The starting design is a 68-residue minibinder of three helices, set against an Rrf2 family transcriptional regulator from Planctomycetota.

Target sequence: MIQRRGQDEMKISAKTEYGCVAMLELASQYGVGEPVRIRRIAERHRVPPRFLVQILLQLKGAGLVTSVRGAAGGYYLAKPPQEVSLGEVMEVVDGSFTGEGRSCSASPDSPAVKVLLQTWQEVGAVQRRMLDDISLADLARLVERAKLVERAEEQGE

Starting design: SDEEEIEEFISSKLREQLEVFIRAYRERGQLSKMIETLRELIEEMQSPAIKELLEEVLREVEELKRSQ

The two are predicted to dock like this:
């Protein structure tokens, strides 16, 4: 029996989750030929529209998505899903995730504070490297596999 | 010491996350990539606790790859 440690798990913000979900939807539609509407993302993934607008503007400013104006407009990935990492998306939406540039009001001369900051920076570096190994193409493939399993279970397989 | 306790606490949290990453790499068929990344990270880390943890995880991932 393994003791549950859920209270100690890495925590990500709701905004970061919404950003990753939005990018995953755009990745799943890459190459289909039409921009993805904000409404589709919001309804399909239950993302509050006001967060989604803010998130897409951040992603566009970082060069990860492109927008098209007009009645047939929307968003699409600016580069292929295999060229976009989960680490990139999370950094754009929530730069504090990596811990870099994090400030501490405690005295920097304290040995305990120095150890804490150094160790957190190294933890962040490890996490970022692992997240950079995960592309949106990888995630899209996993989602499609999960959908196939879900359909098979519903059909009694 | 306080410094040692802080390092162990933080290392234990990282251990939990690395187990999740092992599963993610395995599901993607990328254990070889994880091995490569871990070796690079071990060379980059300065904290003895973090290096030791990464070496433990590296051994675990290498064994998982061999048992495929």
């Amino acid at each position: 029996m393994i003791q549950r440690r859920g209270q100690d798990e890495m925590k990500i913000s709701a905004k970061t989750e919404y950003g990753c979900v939005a990018m995953l939807e755009l990745a799943s539609q890459y190459g289909v030929g039409e921009p993805v509407r904000i409404r589709r993302i919001a309804e399909r993934h239950r993302v509050p529209p006001r967060f989604l607008v803010q998130i897409l503007l951040q992603l566009k400013g970082a060069g990860l998505v492109t927008s098209v104006r007009g009645a047939a407009g929307g968003y699409y990935l600016a580069k292929p899903p295999q060229e976009v990492s989960l680490g990139e998306v999370m950094e754009v939406v929530d730069g504090s995730f990596t811990g870099e540039g994090r400030s501490c009001s405690a005295s920097p001369d304290s040995p305990a504070v120095k150890v804490l900051l150094q160790t957190w920076q190294e933890v962040g570096a490890v996490q970022r490297r692992m997240l950079d190994d995960i592309s949106l193409a990888d995630l899209a493939r996993l989602v499609e596999r999960a959908k196939l399993v879900e359909r098979a279970e519903e059909q009694g397989e | 010491s306080d410094e040692e306790e802080i390092e162990e606490f933080i290392s234990s949290k990282l251990r939990e996350q690395l187990e999740v990453f092992i599963r993610a790499y395995r599901e993607r068929g990328q254990l070889s990539k994880m091995i490569e990344t871990l070796r690079e990270l071990i060379e980059e880390m300065q904290s003895p606790a973090i290096k030791e943890l990464l070496e433990e995880v590296l051994r675990e991932v290498e064994e998982l790859k061999r048992s495929q």

The structures and binding effects described here all come from computation, and none has been measured.

The binder lies along the target helix that runs from about Pro111 to Asp133. From the binder's first helix, Ile10, Leu14, Phe21 and Tyr25 follow the target surface from Thr119 to Met130, and Arg28 pairs with target Asp138. The second helix brings Met34, Leu38 and Leu41 against target Met130 and Val126, while Glu40 and Glu44 form salt bridges with target Arg129. The loop that follows hydrogen-bonds to target Glu122, and the third helix contributes Ile50 and Leu54.

Every substitution is in the binder, and each round is compared with the parent, the best design up to that point.

## Round 1: positions 38 and 41

If Leu38 to Arg and Leu41 to Val go ahead, the parent is predicted to be by far the better binder, and it stays. Leu38 normally rests against target Met130, and Leu41 against target Val126 and Arg129. The variant cannot be placed reliably, so its contacts are unknown. A charge in this greasy patch, next to a shortened side chain, plausibly undermines the packing.

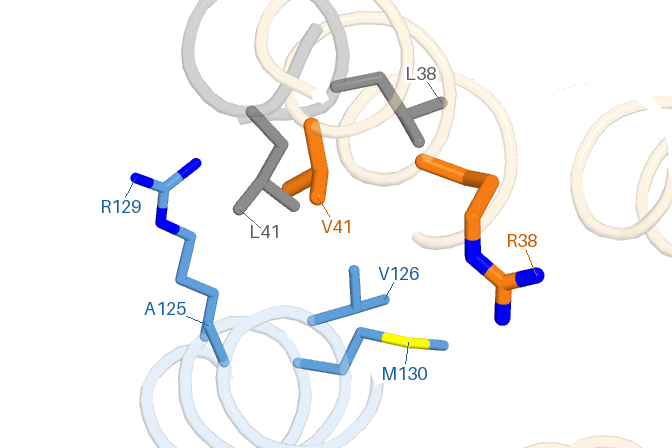
Leu41 to Val and Leu38 to Arg near target Val126, Arg129 and Met130, with old side chains gray, new ones orange and target residues blue. Only one of the repeated predictions is pictured each time, with dashes for its possible hydrogen bonds; a bond that most other predictions lack is treated as absent in the text.

## Round 2: positions 17, 34 and 40

With Gln17 to Met, Met34 to Tyr and Glu40 to Asp, modelled binding drops sharply, and the parent is kept. The original residues meet target Met10, Met130 and Arg129 respectively, but no dependable arrangement emerges for the variant. A rigid tyrosine may fit poorly where flexible methionine lay, though the three effects cannot be separated.

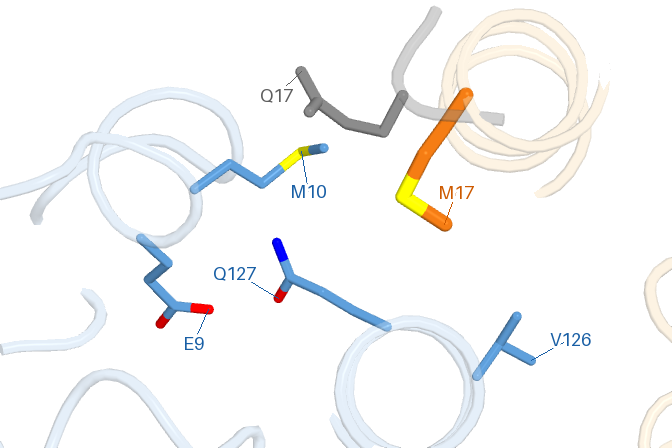
Gln17 to Met, with target Glu9, Met10, Val126 and Gln127.

## Round 3: positions 16 and 41

The prediction for Glu16 to Asp with Leu41 to Ile is essentially unaltered binding, so neither is adopted. Glu16 sits near the like-charged target Asp8, whereas Asp16 only grazes target Gln7. Ile41 keeps leucine's contacts with target Val126 and Arg129, suggesting that a hydrophobe of the same size can do this job.

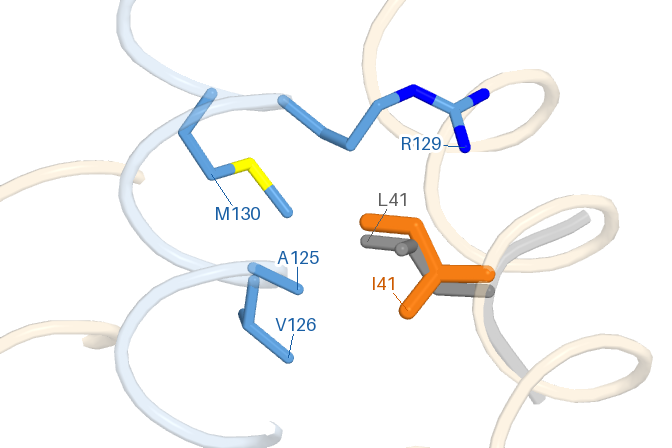
Leu41 to Ile, with target Ala125, Val126, Arg129 and Met130.

## Round 4: positions 7, 16 and 40

Given Glu7 to Ser, Glu16 to Asn and Glu40 to Met, the variant is expected to roughly match the parent, which remains. Ser7 loosens the contact with target Val115, and neutral Asn16 settles against target Glu9. Met40 lies along target Arg129 in place of a salt bridge, so that charge pair appears dispensable.

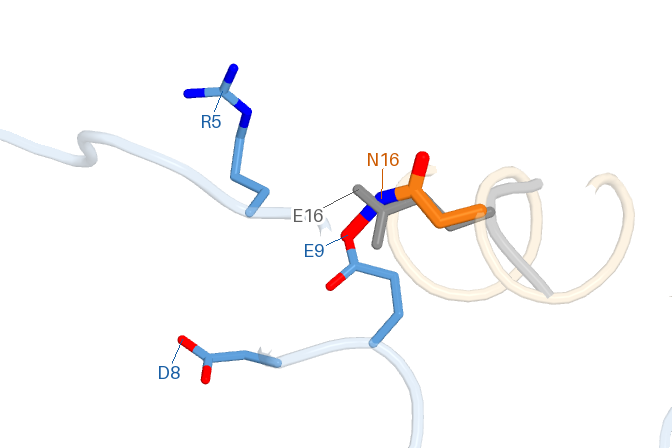
Glu16 to Asn, with target Arg5, Asp8 and Glu9.

## Round 5: positions 17, 28 and 37

With Gln17 to Pro, Arg28 to Met and Thr37 to Asn, modelled binding rises, and this design becomes the parent. Met28 gives up arginine's salt bridge to target Asp138 and its hydrogen bond to the target Asp133 backbone. It still lies against target Ile134 and Asp138 and now reaches Leu142, a patch whose nonpolar side chains should suit methionine.

Asn37 keeps threonine's hydrogen bond to target Asp133 and leans toward Arg129. Pro17 leaves target Met10 and just brushes Gln127. Elsewhere, binder Phe9 gains target Thr119 and Trp120, while binder Tyr25 loses its hydrogen bond to Asp133. The gain belongs to the three substitutions as a set.

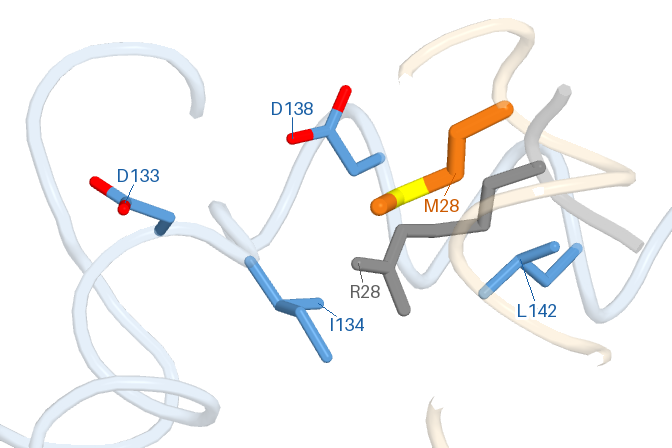
Arg28 to Met, with target Asp133, Ile134, Asp138 and Leu142.

## Round 6: positions 41 and 54

The prediction for Leu41 to Ala with Leu54 to Phe is severely impaired binding, and both are dropped. The two leucines share target Val126, and the variant has no trustworthy placement. Shrinking one while enlarging the other probably spoils their fit around the valine, or the packing between the binder's own helices.

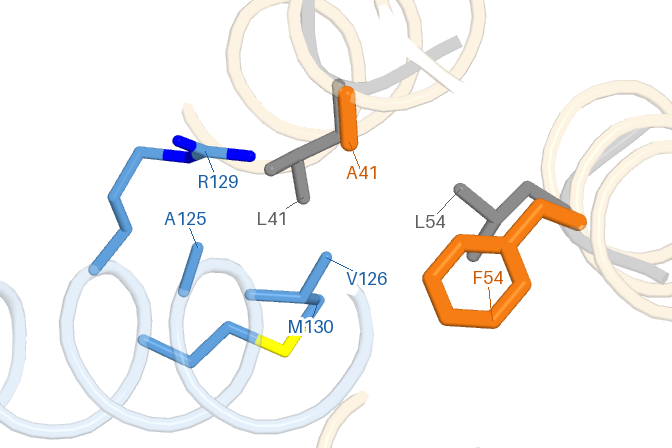
Leu41 to Ala and Leu54 to Phe, with target Val126, Arg129 and Met130.

## Round 7: positions 17 and 37

If Pro17 to Lys and Asn37 to Tyr go ahead, the parent is predicted to bind far better, so it is retained. Lys17 gains a hydrogen bond to target Gln127. Tyr37 lies against target Arg129 and Asp133 but lacks asparagine's hydrogen bond to the latter, and binder Phe9 loses Thr119 and Trp120. Position 37 may favor a small hydrogen-bond donor, although removing the proline could matter too.

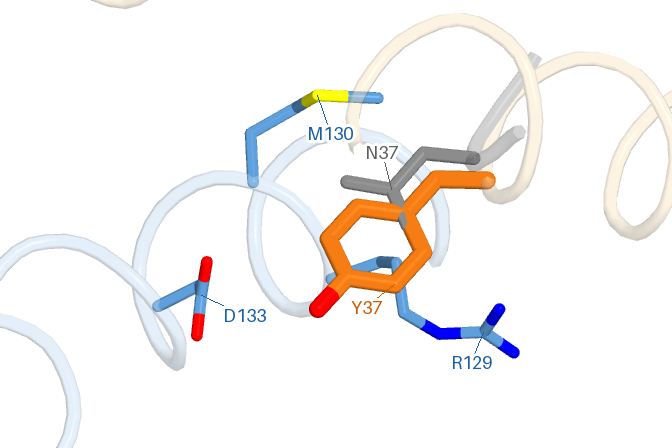
Asn37 to Tyr, with target Arg129, Met130 and Asp133.

## Round 8: positions 33, 34 and 44

With Lys33 to Pro, Met34 to Gln and Glu44 to Gln, modelled binding falls steeply, and the parent holds. Position 33 lets go of target Asp133, polar Gln34 only skims target Met130, and Gln44 loses the salt bridge to target Arg129. Proline may also distort the second helix. Any of these could contribute.

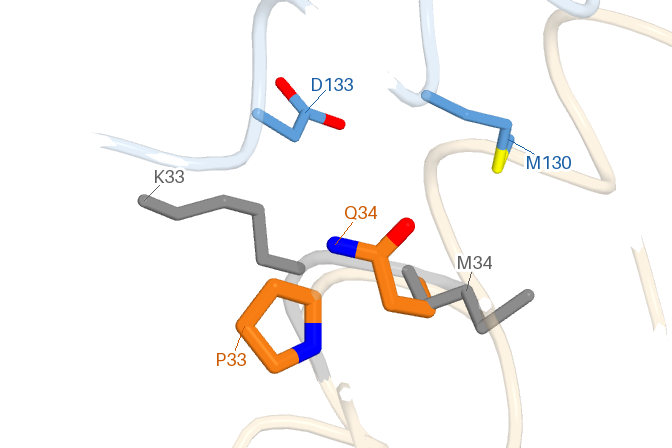
Met34 to Gln and Lys33 to Pro, with target Met130 and Asp133.

## Round 9: positions 5 and 50

The prediction for Glu5 to Tyr with Ile50 to Tyr is greatly impaired binding, leaving the parent in place. Glu5 has no lasting contact with the target, while Ile50 sits against target Thr119 and Glu122. The variant's position is too uncertain to read, but crowding by the larger ring at 50 is the likelier cause.

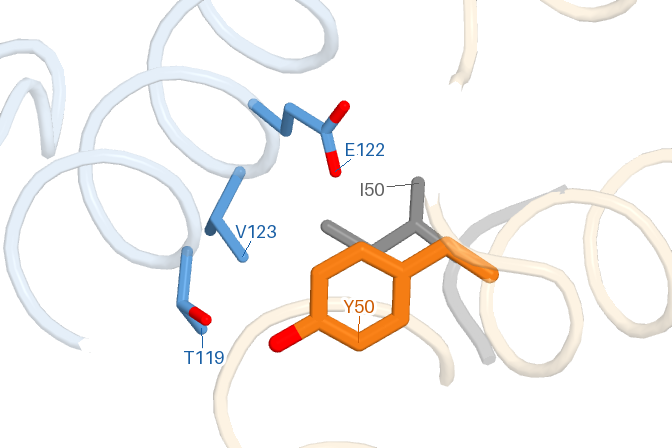
Ile50 to Tyr, with target Thr119, Glu122 and Val123.

## Round 10: positions 10 and 30

If Ile10 to Ala and Gln30 to Lys go ahead, the parent is predicted to be outperformed, and both are carried forward. Gln30 made no consistent contact, but Lys30 forms a salt bridge with target Asp138 and a hydrogen bond to the target Asp133 backbone. These are the interactions Arg28 once supplied, now held alongside the packing of Met28.

Ala10 touches target Thr119 and Trp120, where the parent's isoleucine reached only Thr119. Binder Glu3, Ile6 and Leu14 gain target Val115, Ala112 and Gln127 respectively, while Phe9 loses its contacts. The smaller side chain may let the first helix settle closer, but neither substitution is tested alone.

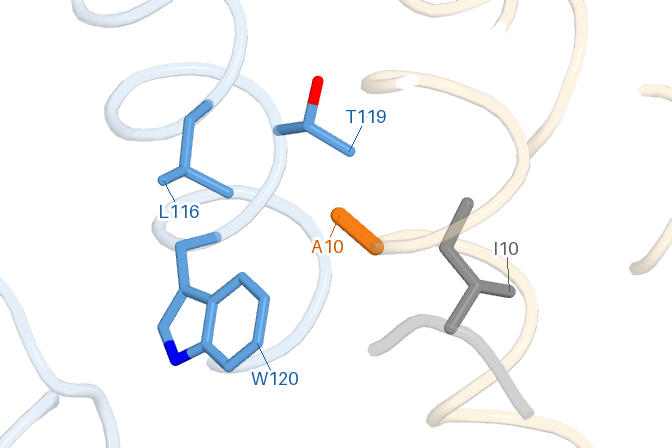
Ile10 to Ala, with target Leu116, Thr119 and Trp120.

## Round 11: positions 3 and 7

With Glu3 to Ala and Glu7 to Gln, modelled binding holds steady, and the parent is unchanged. Both positions drop their contact with target Val115, which binder Ile6 picks up. These glutamates seem to add little.

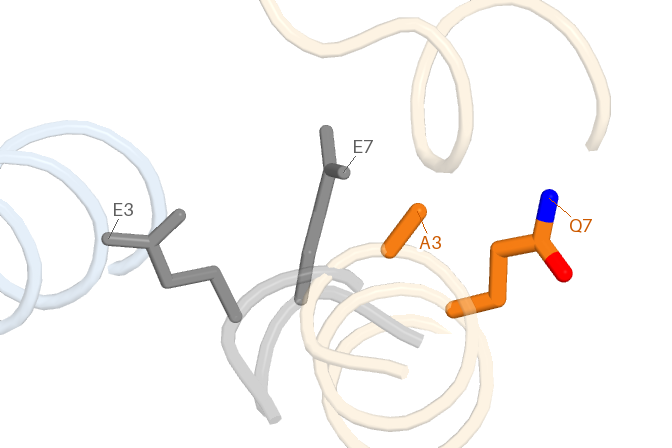
Glu3 to Ala and Glu7 to Gln, with the old binder overlaid on the new pose and no target residue near enough to draw.

## Round 12: positions 18, 20 and 46

The prediction for Leu18 to Trp, Val20 to His and Gln46 to Arg is impaired binding, so the set is discarded. Trp18 presses more fully than leucine on target Val126 and Met130, His20 loses a faint touch on target Gly6, and Arg46 preserves the backbone hydrogen bond to target Glu122. However, binder Phe21 loses target Ile134 and Asn37 loses Met130, hinting that the bulky tryptophan displaces its neighbors.

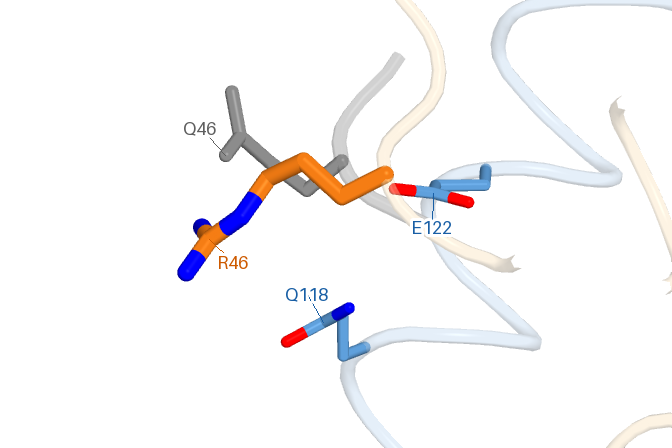
Gln46 to Arg, with target Gln118 and Glu122.

## Round 13: positions 10 and 41

If Ala10 to Phe and Leu41 to Ile go ahead, the parent is expected to be the better binder, and it continues. Ile41 again keeps target Val126 and Arg129. Phe10 touches target Thr119 but not Trp120, and binder Glu3 and Ile6 come away from target Val115, Ala112 and Leu116. Since Ile41 was tolerated in round 3, suspicion falls on the ring propping up the first helix.

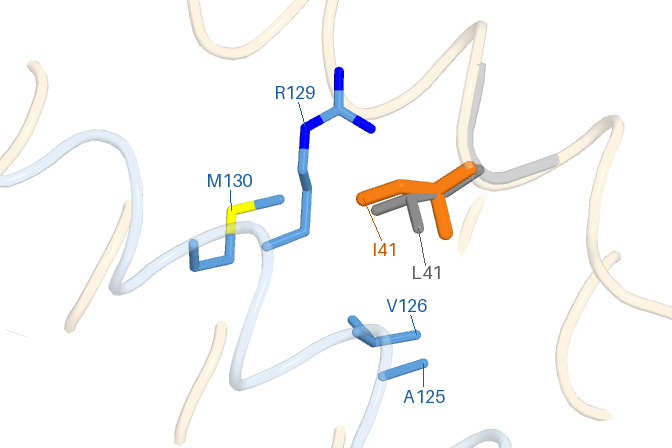
Leu41 to Ile, with target Ala125, Val126, Arg129 and Met130.

## Round 14: positions 28, 30 and 37

With Met28 to Arg, Lys30 to Gln and Asn37 to Thr, all returns to starting residues, modelled binding drops heavily and the parent stands. Arg28 takes over lysine's bonds to target Asp138 and the Asp133 backbone, but lacks methionine's contacts with Ile134 and Leu142. Gln30 disengages, and Thr37 makes no hydrogen bond to target Asp133 this time. Pro17 and Ala10 are still present, so they appear unable to sustain the gains by themselves.

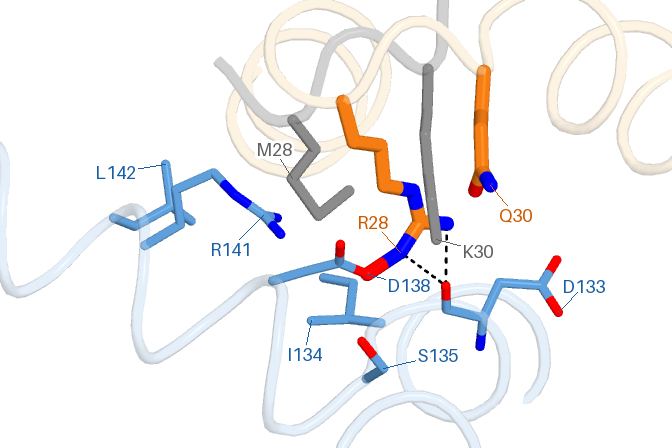
Met28 to Arg and Lys30 to Gln, with target Asp133, Ile134, Asp138 and Leu142.

## Round 15: positions 7 and 18

The prediction for Glu7 to Leu with Leu18 to Asp is much weaker binding, and neither is kept. Leu7 loses glutamate's light contact with target Val115 and Thr119. Asp18 still grazes target Val126 but no longer Met130, and several first-helix contacts fall away. Position 7 has accepted other residues, so a charge beside this nonpolar surface is the more probable problem.

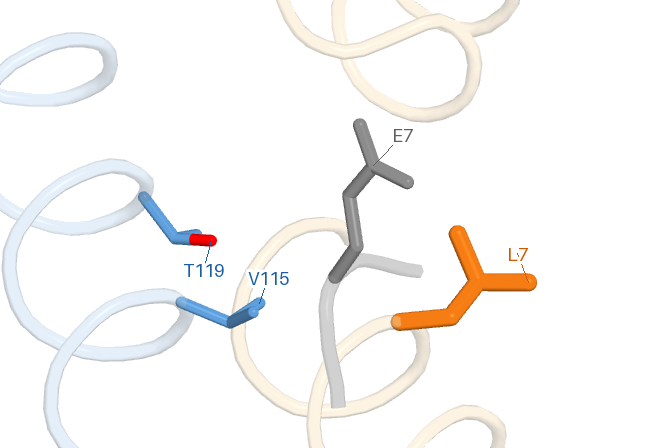
Glu7 to Leu, with target Val115 and Thr119.

## Round 16: positions 7, 27 and 40

If Glu7 to Arg, Glu27 to Asn and Glu40 to Met go ahead, the parent is predicted to be about matched, and it is not replaced. Arg7 rests against target Val115. Asn27 stays beside target Arg145 without glutamate's salt bridge or its contact with Leu142, and Met40 only brushes target Arg129. Neither charge pair seems essential.

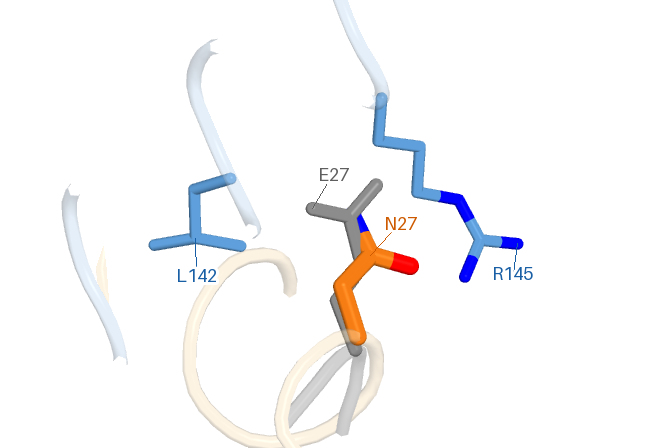
Glu27 to Asn, with target Leu142 and Arg145.

## Round 17: positions 10, 16 and 27

With Ala10 to Gly, Glu16 to Gly and Glu27 to Ala, modelled binding stays about level, so the parent remains. Gly10 lightly meets target Thr119 and Val123, Gly16 loses a marginal contact with target Glu9, and Ala27 skims target Leu142 and Arg145 with no salt bridge. Smallness at position 10 may matter more than alanine's own contacts.

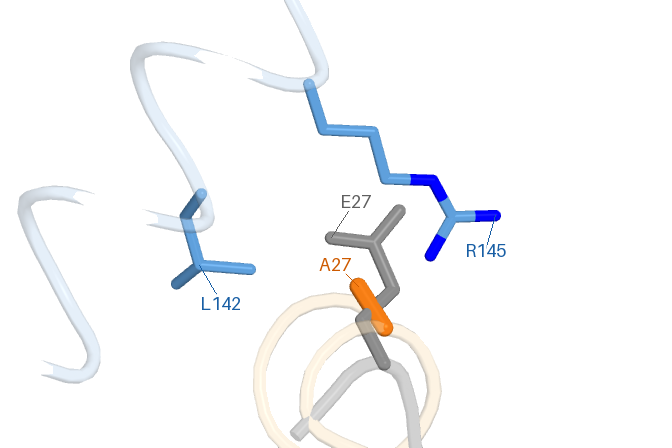
Glu27 to Ala, with target Leu142 and Arg145.

## What the target wants

The best design comes from round 10 and carries Ile10 to Ala, Gln17 to Pro, Arg28 to Met, Gln30 to Lys and Thr37 to Asn. It is predicted to bind far better than the start, with a confidently modelled interface.

Final design: SDEEEIEEFASSKLREPLEVFIRAYREMGKLSKMIENLRELIEEMQSPAIKELLEEVLREVEELKRSQ

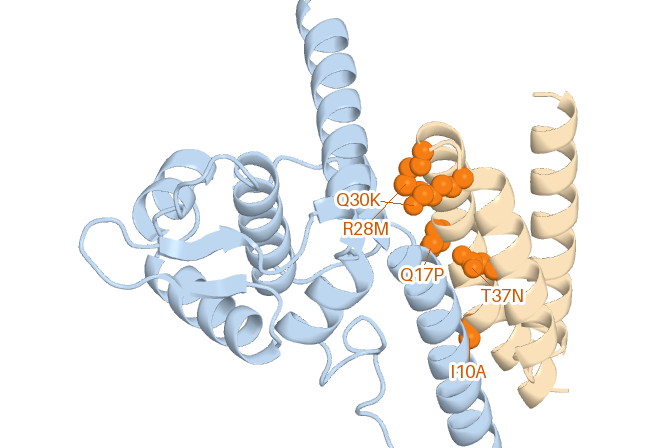
The whole final complex, with the target pale blue, the binder pale orange and side chains that differ from the start as orange spheres.

The predictions favor a close hydrophobic fit along target Val123, Val126 and Met130, supplied by binder Leu14, Phe21, Tyr25, Met34, Leu38, Leu41 and Leu54, with Ile50 against target Thr119. Isoleucine also appears to serve at 41. Position 10 seems best kept to alanine or glycine, where the first helix passes target Thr119 and Trp120.

Near target Asp133, they favor a combination: methionine at 28 for Ile134 and Leu142, lysine at 30 for Asp138 and the Asp133 backbone, and asparagine at 37 for a hydrogen bond to Asp133. The separate value of Pro17 is unresolved. Binder Glu44 pairs with target Arg129, and the loop backbone at 46 and 47 holds target Glu122. Binder positions 3, 7, 16, 27 and 40 leave room for variation.

Because substitutions came in groups, the cautions are inferences. The predictions argue against charges at 18 or 38, large rings at 10, 18, 34, 37, 50 or 54, a smaller residue at 41, and a polar residue at 34 or proline at 33.